Student: The target is a bacterial histidine phosphatase family protein: MKRWQYWWLVICPLALLMACQPRTEETKAKQPLVVFLVRHAEKVDASRDPDLSAAGKARAEELASGLRDAKIEHVHSSDYIRTRDTAAPIAARLKLTVELYDPKDLSVLVKKLREAGGRHLVVGHSTSTPVAVKLLGGEPGPPIVESAEFDRLYIVTIDTKGEASTVLVRYGKPFKKVDIE

The starting minibinder is: MSEKEKFEELLEELIKEIAKERGLTPEEVKMKREELMYAGEIFMAQYPGKDAEFIIKKVKEFYEDF

This is the structural model for those sequences.
């Protein structure tokens, strides 16, 4: 009867081997994704490719300060002056290259983010930013007020099970809805 | 036909035009449809009471005006 008490030792080695097995296809979903999404900062005018205004440059610096410890690994921008210049201060602080994406192909961007995992900043536009939030499985809330709303910071987290959650915070000079109505 | 159903028909026509112009694969067409459908939903919420032709114009501007 004493030899039967060692059966649990045989089972224990098998349990250890199962725990040390290569990850299954399900464990590939253990690449959590955190995406920080903002609209470009304030622009000087309504031309096709305007510079940031003084207020917009200040907002870009506030973004860089606010996200400095967010452990962002990649910074993405559409190819416009206002979006690149919103991205530039945080990218420079983190010693990251600004990676360009086509804002007309947001599904392609989102697919790439999901496949890569990790922690990303995406700088976009008043419509494309909520669309990107939605495509990530997040909740974008009401439309961005294009004329005056530059202070949304979306944080979309997709866990290892593929479930998304959204946090919307505000940064820099606040948008006040009364300023427009 | 509801305005949403009319918008969906107009959107499908736009998607076909984009797919031909850019040579999209069927998978890329599916992804583009999802993207532009949601853009349309945003514009419907932003412009309540506007008809499908107004909303598809906003979607075209979103696609073309970057």
């Amino acid at each position: 009867m004493k030899r039967w008490q060692y059966w649990w030792l045989v089972i224990c080695p098998l349990a250890l081997l199962m725990a040390c097995q290569p990850r299954t296809e399900e464990t590939k979903a253990k690449q959590p994704l955190v995406v920080f999404l903002v609209r470009h900062a304030e622009k000087v005018d309504a031309s096709r490719d305007p510079d940031l205004s003084a207020a917009g440059k200040a907002r870009a610096e506030e973004l860089a300060s606010g996200l400095r410890d967010a452990k962002i690994e990649h910074v993405h921008s559409s190819d416009y002056i206002r979006t690149r210049d919103t991205a530039a201060p945080i990218a420079a602080r983190l010693k990251l290259t600004v990676e360009l994406y086509d804002p007309k192909d947001l599904s392609v961007l989102v697919k790439k983010l999901r496949e890569a995992g990790g922690r990303h900043l995406v700088v976009g536009h008043s419509t494309s930013t909520p669309v990107a939030v939605k495509l990530l499985g997040g909740e974008p809330g009401p439309p961005i007020v294009e004329s005056a709303e530059f202070d949304r910071l979306y944080i979309v987290t997709i866990d290892t099970k593929g479930e998304a959650s959204t946090v919307l915070v505000r940064y820099g000079k606040p948008f006040k809805k009364v300023d427009i109505e | 036909m509801s305005e949403k159903e009319k918008f969906e028909e107009l959107l499908e026509e736009l998607i076909k035009e984009i797919a031909k112009e850019r040579g999209l694969t069927p998978e890329e067409v599916k992804m583009k449809r999802e993207e532009l459908m949601y853009a349309g939903e945003i514009f419907m919420a932003q412009y309540p009471g506007k008809d499908a032709e107004f909303i598809i114009k906003k979607v075209k501007e979103f696609y073309e005006d970057f």

All structures and binding effects here are computed, and would need experiments to confirm them.

The first round combines K32N, E35H, Y38E and Y63R. Binder Lys32 pairs with target Asp105, Glu35 hydrogen-bonds to the backbone of target Leu106 and Ser107, Tyr38 rests on target Val131, Lys134 and Pro140, and Tyr63 on target Lys104. What happens?

Tutor: The set is predicted to be strongly deleterious, and no reliable pose emerges. Losing a salt bridge and aromatic packing could both matter, but no single mutation can be blamed.

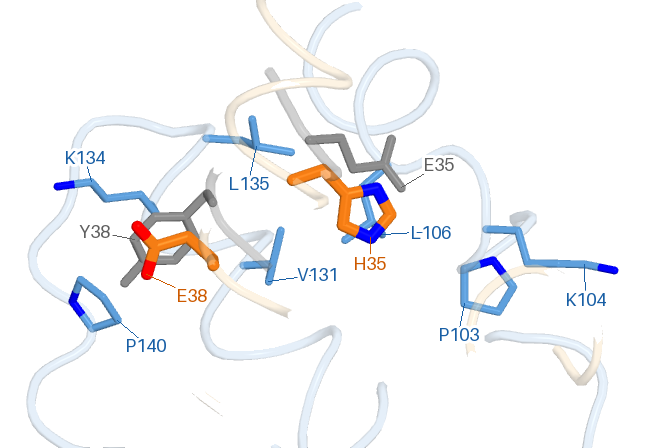
E35H and Y38E near target Leu106, Val131 and Lys134, with old side chains gray, new ones orange and target residues blue. These views use one predicted model apiece and draw its polar contacts as dashes; a bond that most other predictions lack is treated as absent in the text.

Student: What about E35S alone? Besides its hydrogen bonds, that helix 2 glutamate packs against target Leu106 and Leu135.

Tutor: It is disfavored by the calculation, and the binder's placement becomes uncertain. Serine may be too small to supply both the bonds and the packing.

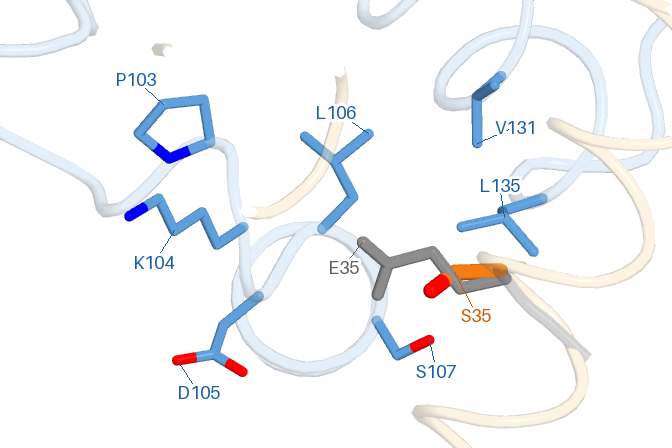
E35S beside target Leu106, Ser107 and Leu135.

Student: And E35Y with F43N, changing that glutamate and a phenylalanine that lies against target Thr127?

Tutor: The pair is expected to reduce affinity sharply. There is no dependable pose to inspect, though tyrosine might crowd the target backbone while asparagine gives up nonpolar surface.

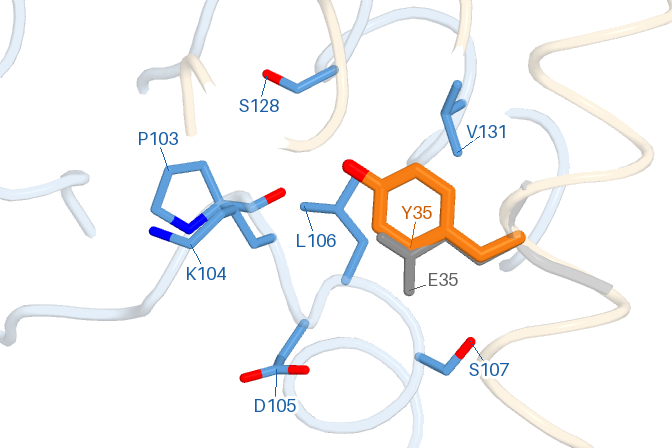
E35Y near target Leu106 and Ser107, with the variant overlaid on the parent's pose.

Student: Next come E35L, Y38L, A39S and F62S. Besides Glu35 and Tyr38, these replace Ala39, which grazes target Val131, and Phe62 in helix 3, which covers target Thr127 and Ser128.

Tutor: They are predicted to destabilize the complex, leaving its geometry unresolved. Leucine's side chain cannot make Glu35's hydrogen bonds, and two aromatic rings disappear, so several causes are plausible.

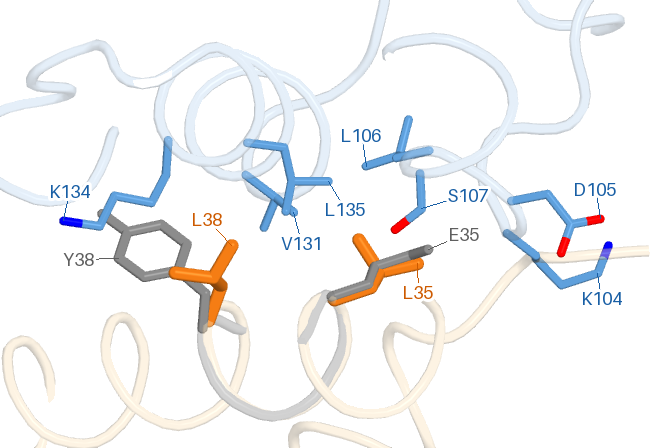
E35L and Y38L near target Leu106, Val131 and Leu135, superimposed on the parent's pose.

Student: How does F66Y fare? The binder's terminal Phe66 packs against target Tyr80, Pro103 and His125, and its backbone bonds to Tyr80.

Tutor: It is predicted to be neutral, so the starting design remains the parent. Tyr66 keeps that packing, adds target Lys104 and Ser128, and bonds to the Pro103 backbone. The bond to Tyr80 goes, as does binder Gln46's contact with target Pro143, so gains and losses may cancel.

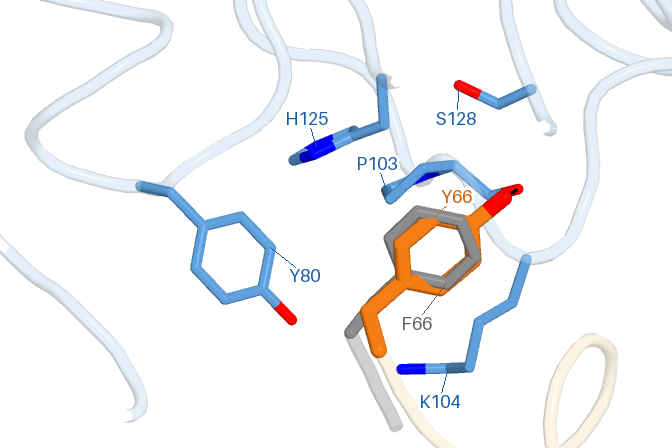
F66Y among target Tyr80, Pro103, Lys104, His125 and Ser128.

Student: What does Y63D do, replacing the helix 3 ring that leans on target Lys104?

Tutor: It is predicted to be beneficial and becomes the parent. Asp63 only brushes Lys104, although a negative charge may suit that neighborhood. Contacts shift elsewhere: binder Glu34 and Tyr38 meet target Leu135, and Ala45 meets target Pro143. Meanwhile Tyr38 leaves target Val131 and Pro140, and binder Arg22 loses its salt bridge to target Asp105. The gain may reflect this resettling.

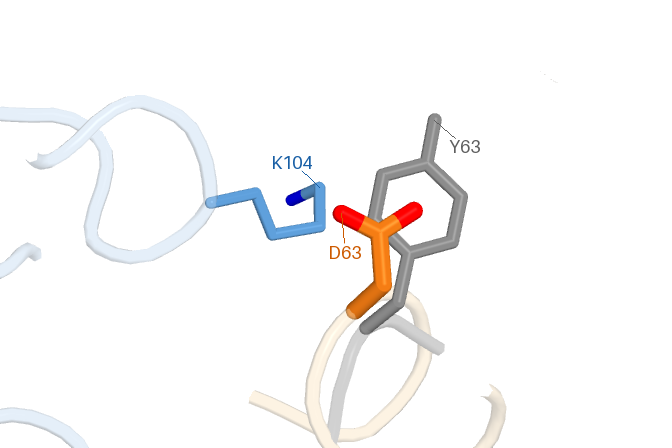
Y63D next to target Lys104.

Student: Then I42Y? Ile42, in helix 2, sits against target Pro130 and Val131.

Tutor: The calculation strongly disfavors it. Tyr42 touches target Pro143 instead, while binder Met31 loses its backbone bond to target Ser107 and Glu34 leaves target Leu135. In this parent, the larger ring seems to disturb the helix's seating.

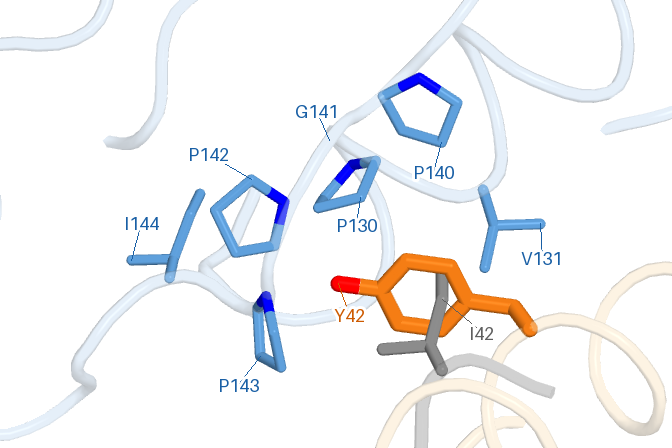
I42Y near target Pro130, Val131 and Pro143.

Student: How about E35Q, at the glutamate bonded to the backbone of target Leu106 and Ser107?

Tutor: It is expected to enhance affinity and is carried forward. Gln35 keeps both bonds and adds one to the backbone of target Lys104, though it leaves Leu135. An amide can donate hydrogen bonds as well as accept them, which probably suits this stretch of backbone. Binder Asp65 also gains a salt bridge to target Arg48.

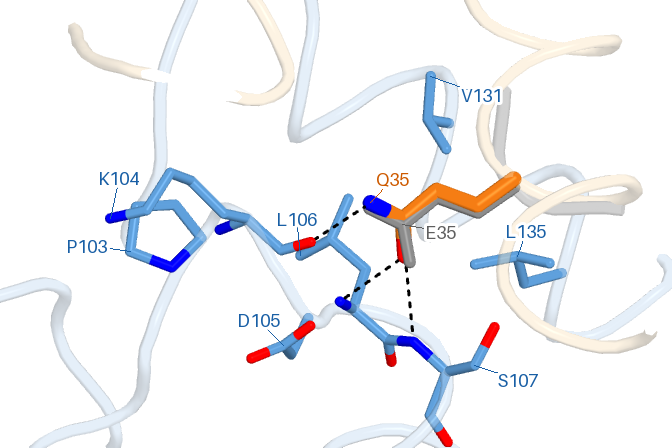
E35Q beside target Lys104, Leu106 and Ser107.

Student: With Gln35 in place, what does I42Y do? Ile42 still contacts target Pro130 and Val131.

Tutor: It is again predicted to be highly deleterious, this time without a trustworthy pose. Gln35 alone apparently does not help the binder accommodate the ring.

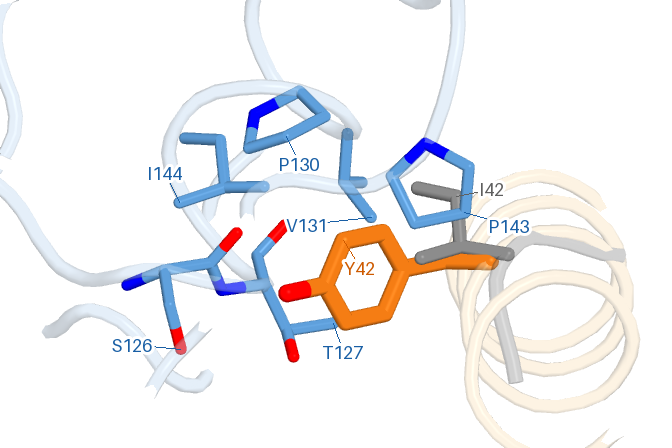
I42Y near target Thr127, Pro130 and Val131, with the variant placed on the parent's pose.

Student: Consider M31N, F62T, D63W and F66N. Met31 packs against target Ser107 and Val108, Phe62 against target Thr127 and Ser128, Asp63 skims target Lys104, and Phe66 nestles by target Tyr80, Pro103 and His125.

Tutor: Together they are predicted to destabilize the complex greatly, and no convincing pose remains. Three nonpolar side chains become smaller and polar, which plausibly strips away packing, but their effects cannot be separated from the tryptophan's.

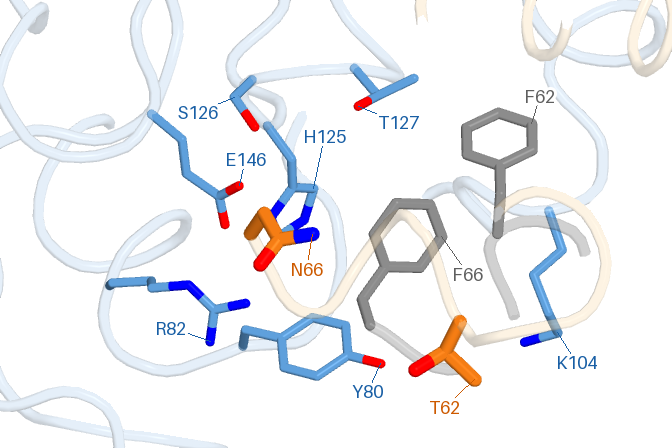
F66N and F62T near target Tyr80, His125 and Thr127, overlaid on the parent's pose.

Student: What about I42Y together with F66V? Ile42 lies on target Pro130 and Val131, while Phe66 touches target Tyr80, Pro103, Lys104, His125 and Ser128.

Tutor: This pair is favored by the calculation and becomes the parent. Tyr42 now bonds to the backbone of target Ser126 and Ile144 and packs against Thr127, Pro130 and Pro143. Val66 retains target Tyr80, Pro103 and His125. Since I42Y alone is disfavored in the same parent, F66V makes the difference, perhaps by letting the binder settle where the tyrosine fits. Whether valine helps without Tyr42 is untested.

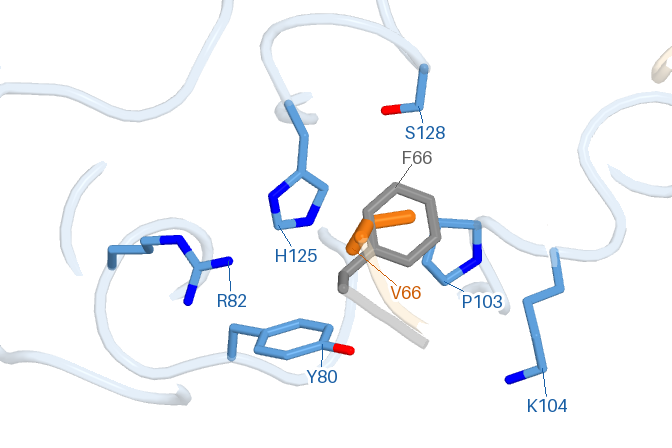
F66V among target Tyr80, Pro103 and His125.

Student: And E28Q? That helix 2 glutamate has no lasting contact with the target.

Tutor: It is expected to reduce affinity substantially. Gln28 makes no lasting contact either, so the contacts do not explain this result.

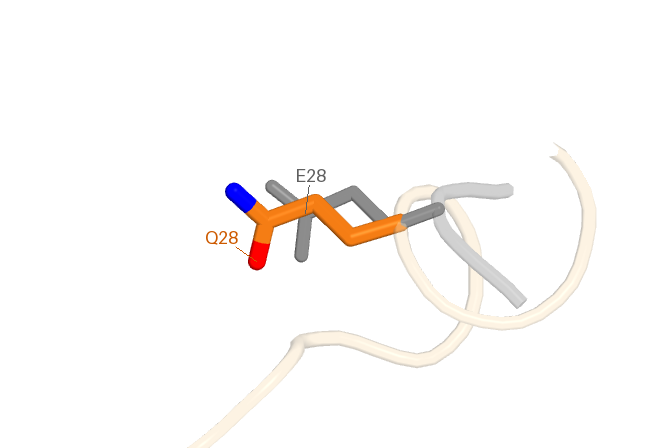
E28Q, with no target residue close enough to show.

Student: Now take I15V, Q35T, F43Y and I56A. Ile15 and Ile56 make no steady target contact. Gln35 bonds to the backbone of target Lys104, Leu106 and Ser107, and Phe43 rests on target Thr127.

Tutor: The combination is predicted to stabilize the complex, and all four are carried forward. Tyr43 keeps the packing on Thr127 and adds a hydrogen bond to it. Thr35 bonds to Ser107 and packs against Leu106, possibly helped by the methyl group that serine lacks. Val15 and Ala56 stay off the interface. No one mutation can take the credit.

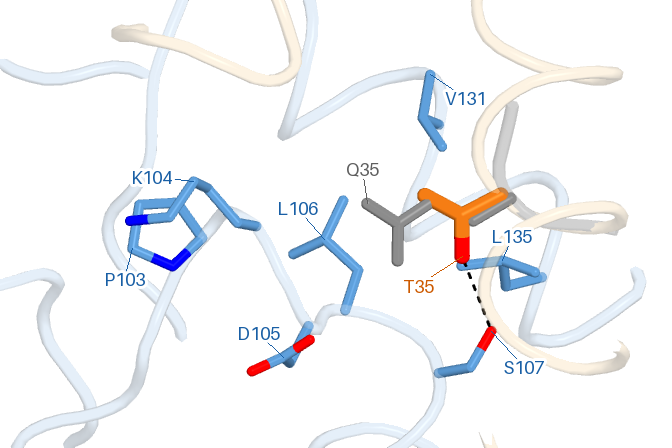
Q35T beside target Leu106 and Ser107.

Student: What follows from V66L, at the valine touching target Tyr80, Pro103 and His125?

Tutor: It is predicted to be deleterious. Leu66 gains a backbone bond to target Arg48 but loses His125, and binder Asp65 loses its bond to target Tyr80. With Tyr42 present, this site seems to prefer compact valine to either leucine or phenylalanine.

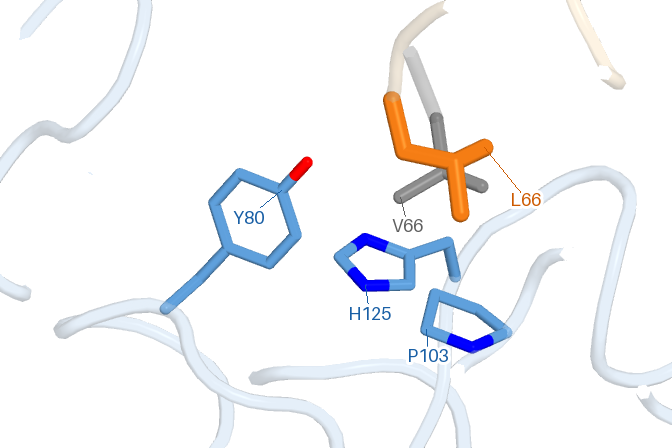
V66L near target Tyr80, Pro103 and His125.

Student: And V59I, at a helix 3 position with no persistent target contact?

Tutor: It is heavily disfavored by the calculation. Ile59 also stays clear of the target, yet binder Asp65 loses its links to target Arg48 and Tyr80. The extra bulk may alter the binder's own packing and displace its tail.

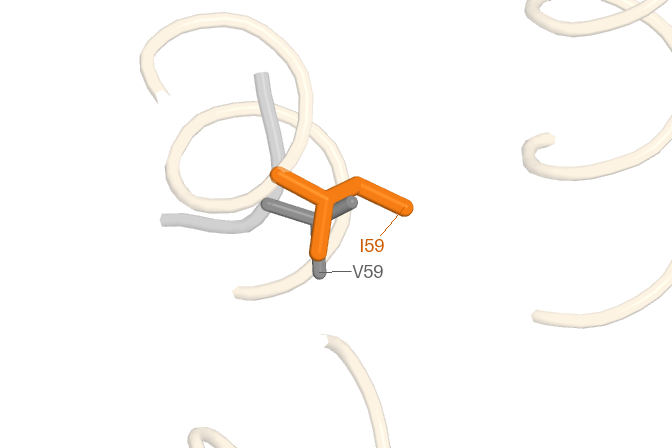
V59I, with no target residue near enough to draw.

Student: How do Y43T and F62L fare? Tyr43 bonds to and packs against target Thr127, and Phe62 covers target Thr127 and Ser128.

Tutor: They are expected to reduce affinity greatly, and the pose cannot be trusted. Both rings around Thr127 give way to smaller side chains, probably leaving it poorly covered, though neither mutation is tested alone.

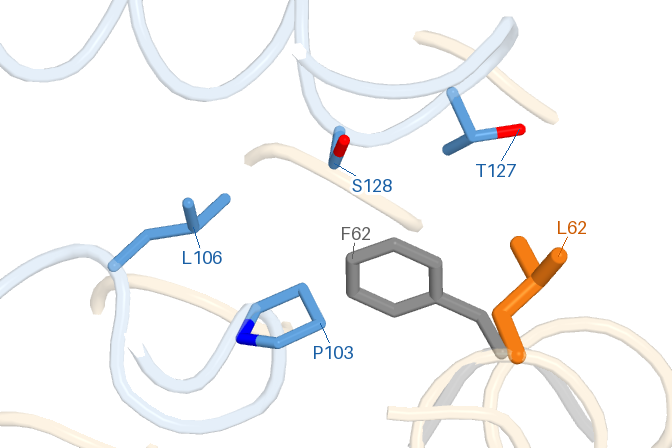
F62L near target Thr127 and Ser128, with the variant superimposed on the parent's pose.

Student: What about K32R? Lys32, in helix 2, bonds to the backbone of target Lys104.

Tutor: It is predicted to be strongly destabilizing. Arg32 keeps that bond and adds a salt bridge to target Asp105, and binder Thr35 gains bonds to the target backbone. However, binder Met31 leaves target Ser107, Tyr42 loses its bond to target Ser126, and binder Arg22 approaches the like-charged Lys104. Those costs appear to outweigh the new contacts.

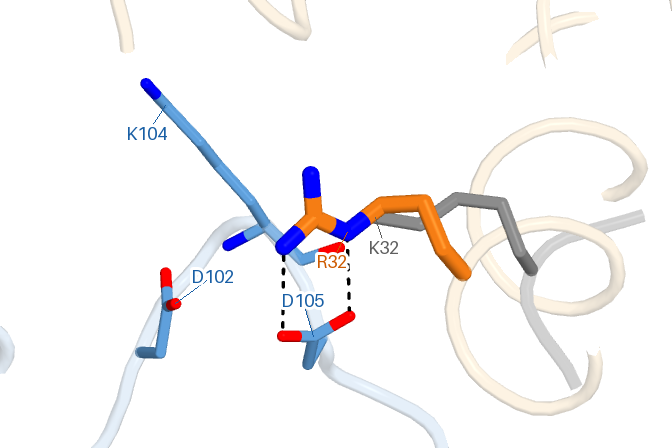
K32R beside target Lys104 and Asp105.

Student: And D65L? Asp65, in the binder's tail, forms a salt bridge with target Arg48 and a hydrogen bond with target Tyr80.

Tutor: It is predicted to be severely deleterious, with no well-defined pose. Leucine's side chain can make neither interaction, which suggests that the aspartate anchors the tail.

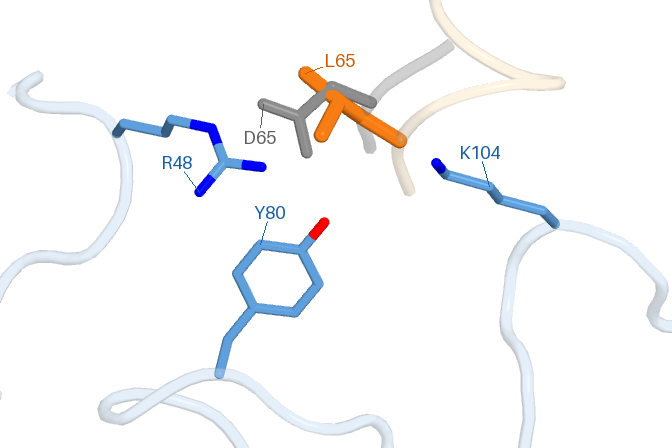
D65L near target Arg48 and Tyr80.

Student: Which design comes out best overall?

Tutor: The one carrying I15V, E35T, I42Y, F43Y, I56A, Y63D and F66V. It is strongly favored over the start, and its interface is predicted with confidence: MSEKEKFEELLEELVKEIAKERGLTPEEVKMKRETLMYAGEYYMAQYPGKDAEFIAKKVKEFDEDV

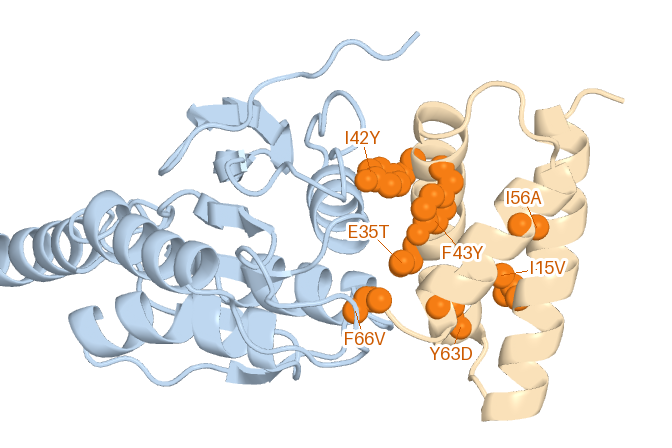
The final complex, with the target pale blue, the binder pale orange and side chains that differ from the start as orange spheres.

Student: So what does this target want from a binder?

Tutor: The predictions favor an interface carried by helix 2, the end of helix 3 and the tail. Along target Lys104 to Val108, they favor lysine at binder position 32 and a hydrogen-bonding side chain at 35, either glutamine or, with its accompanying mutations, threonine. Met31 and Tyr38 supply packing on either side, the latter against target Lys134 and Leu135.

Around target Thr127, the favored designs keep aromatic rings at 43 and 62. Tyrosine at 42 reaches the target backbone, but is favored only together with valine at 66. Aspartate is preferred to tyrosine at 63, and to leucine at 65, where it faces target Arg48 and Tyr80.

The calculations argue against serine at 35, arginine at 32, leucine at 66 and shrinking the rings around Thr127 together. They also disfavor E28Q and V59I, so even conservative mutations away from the interface need checking.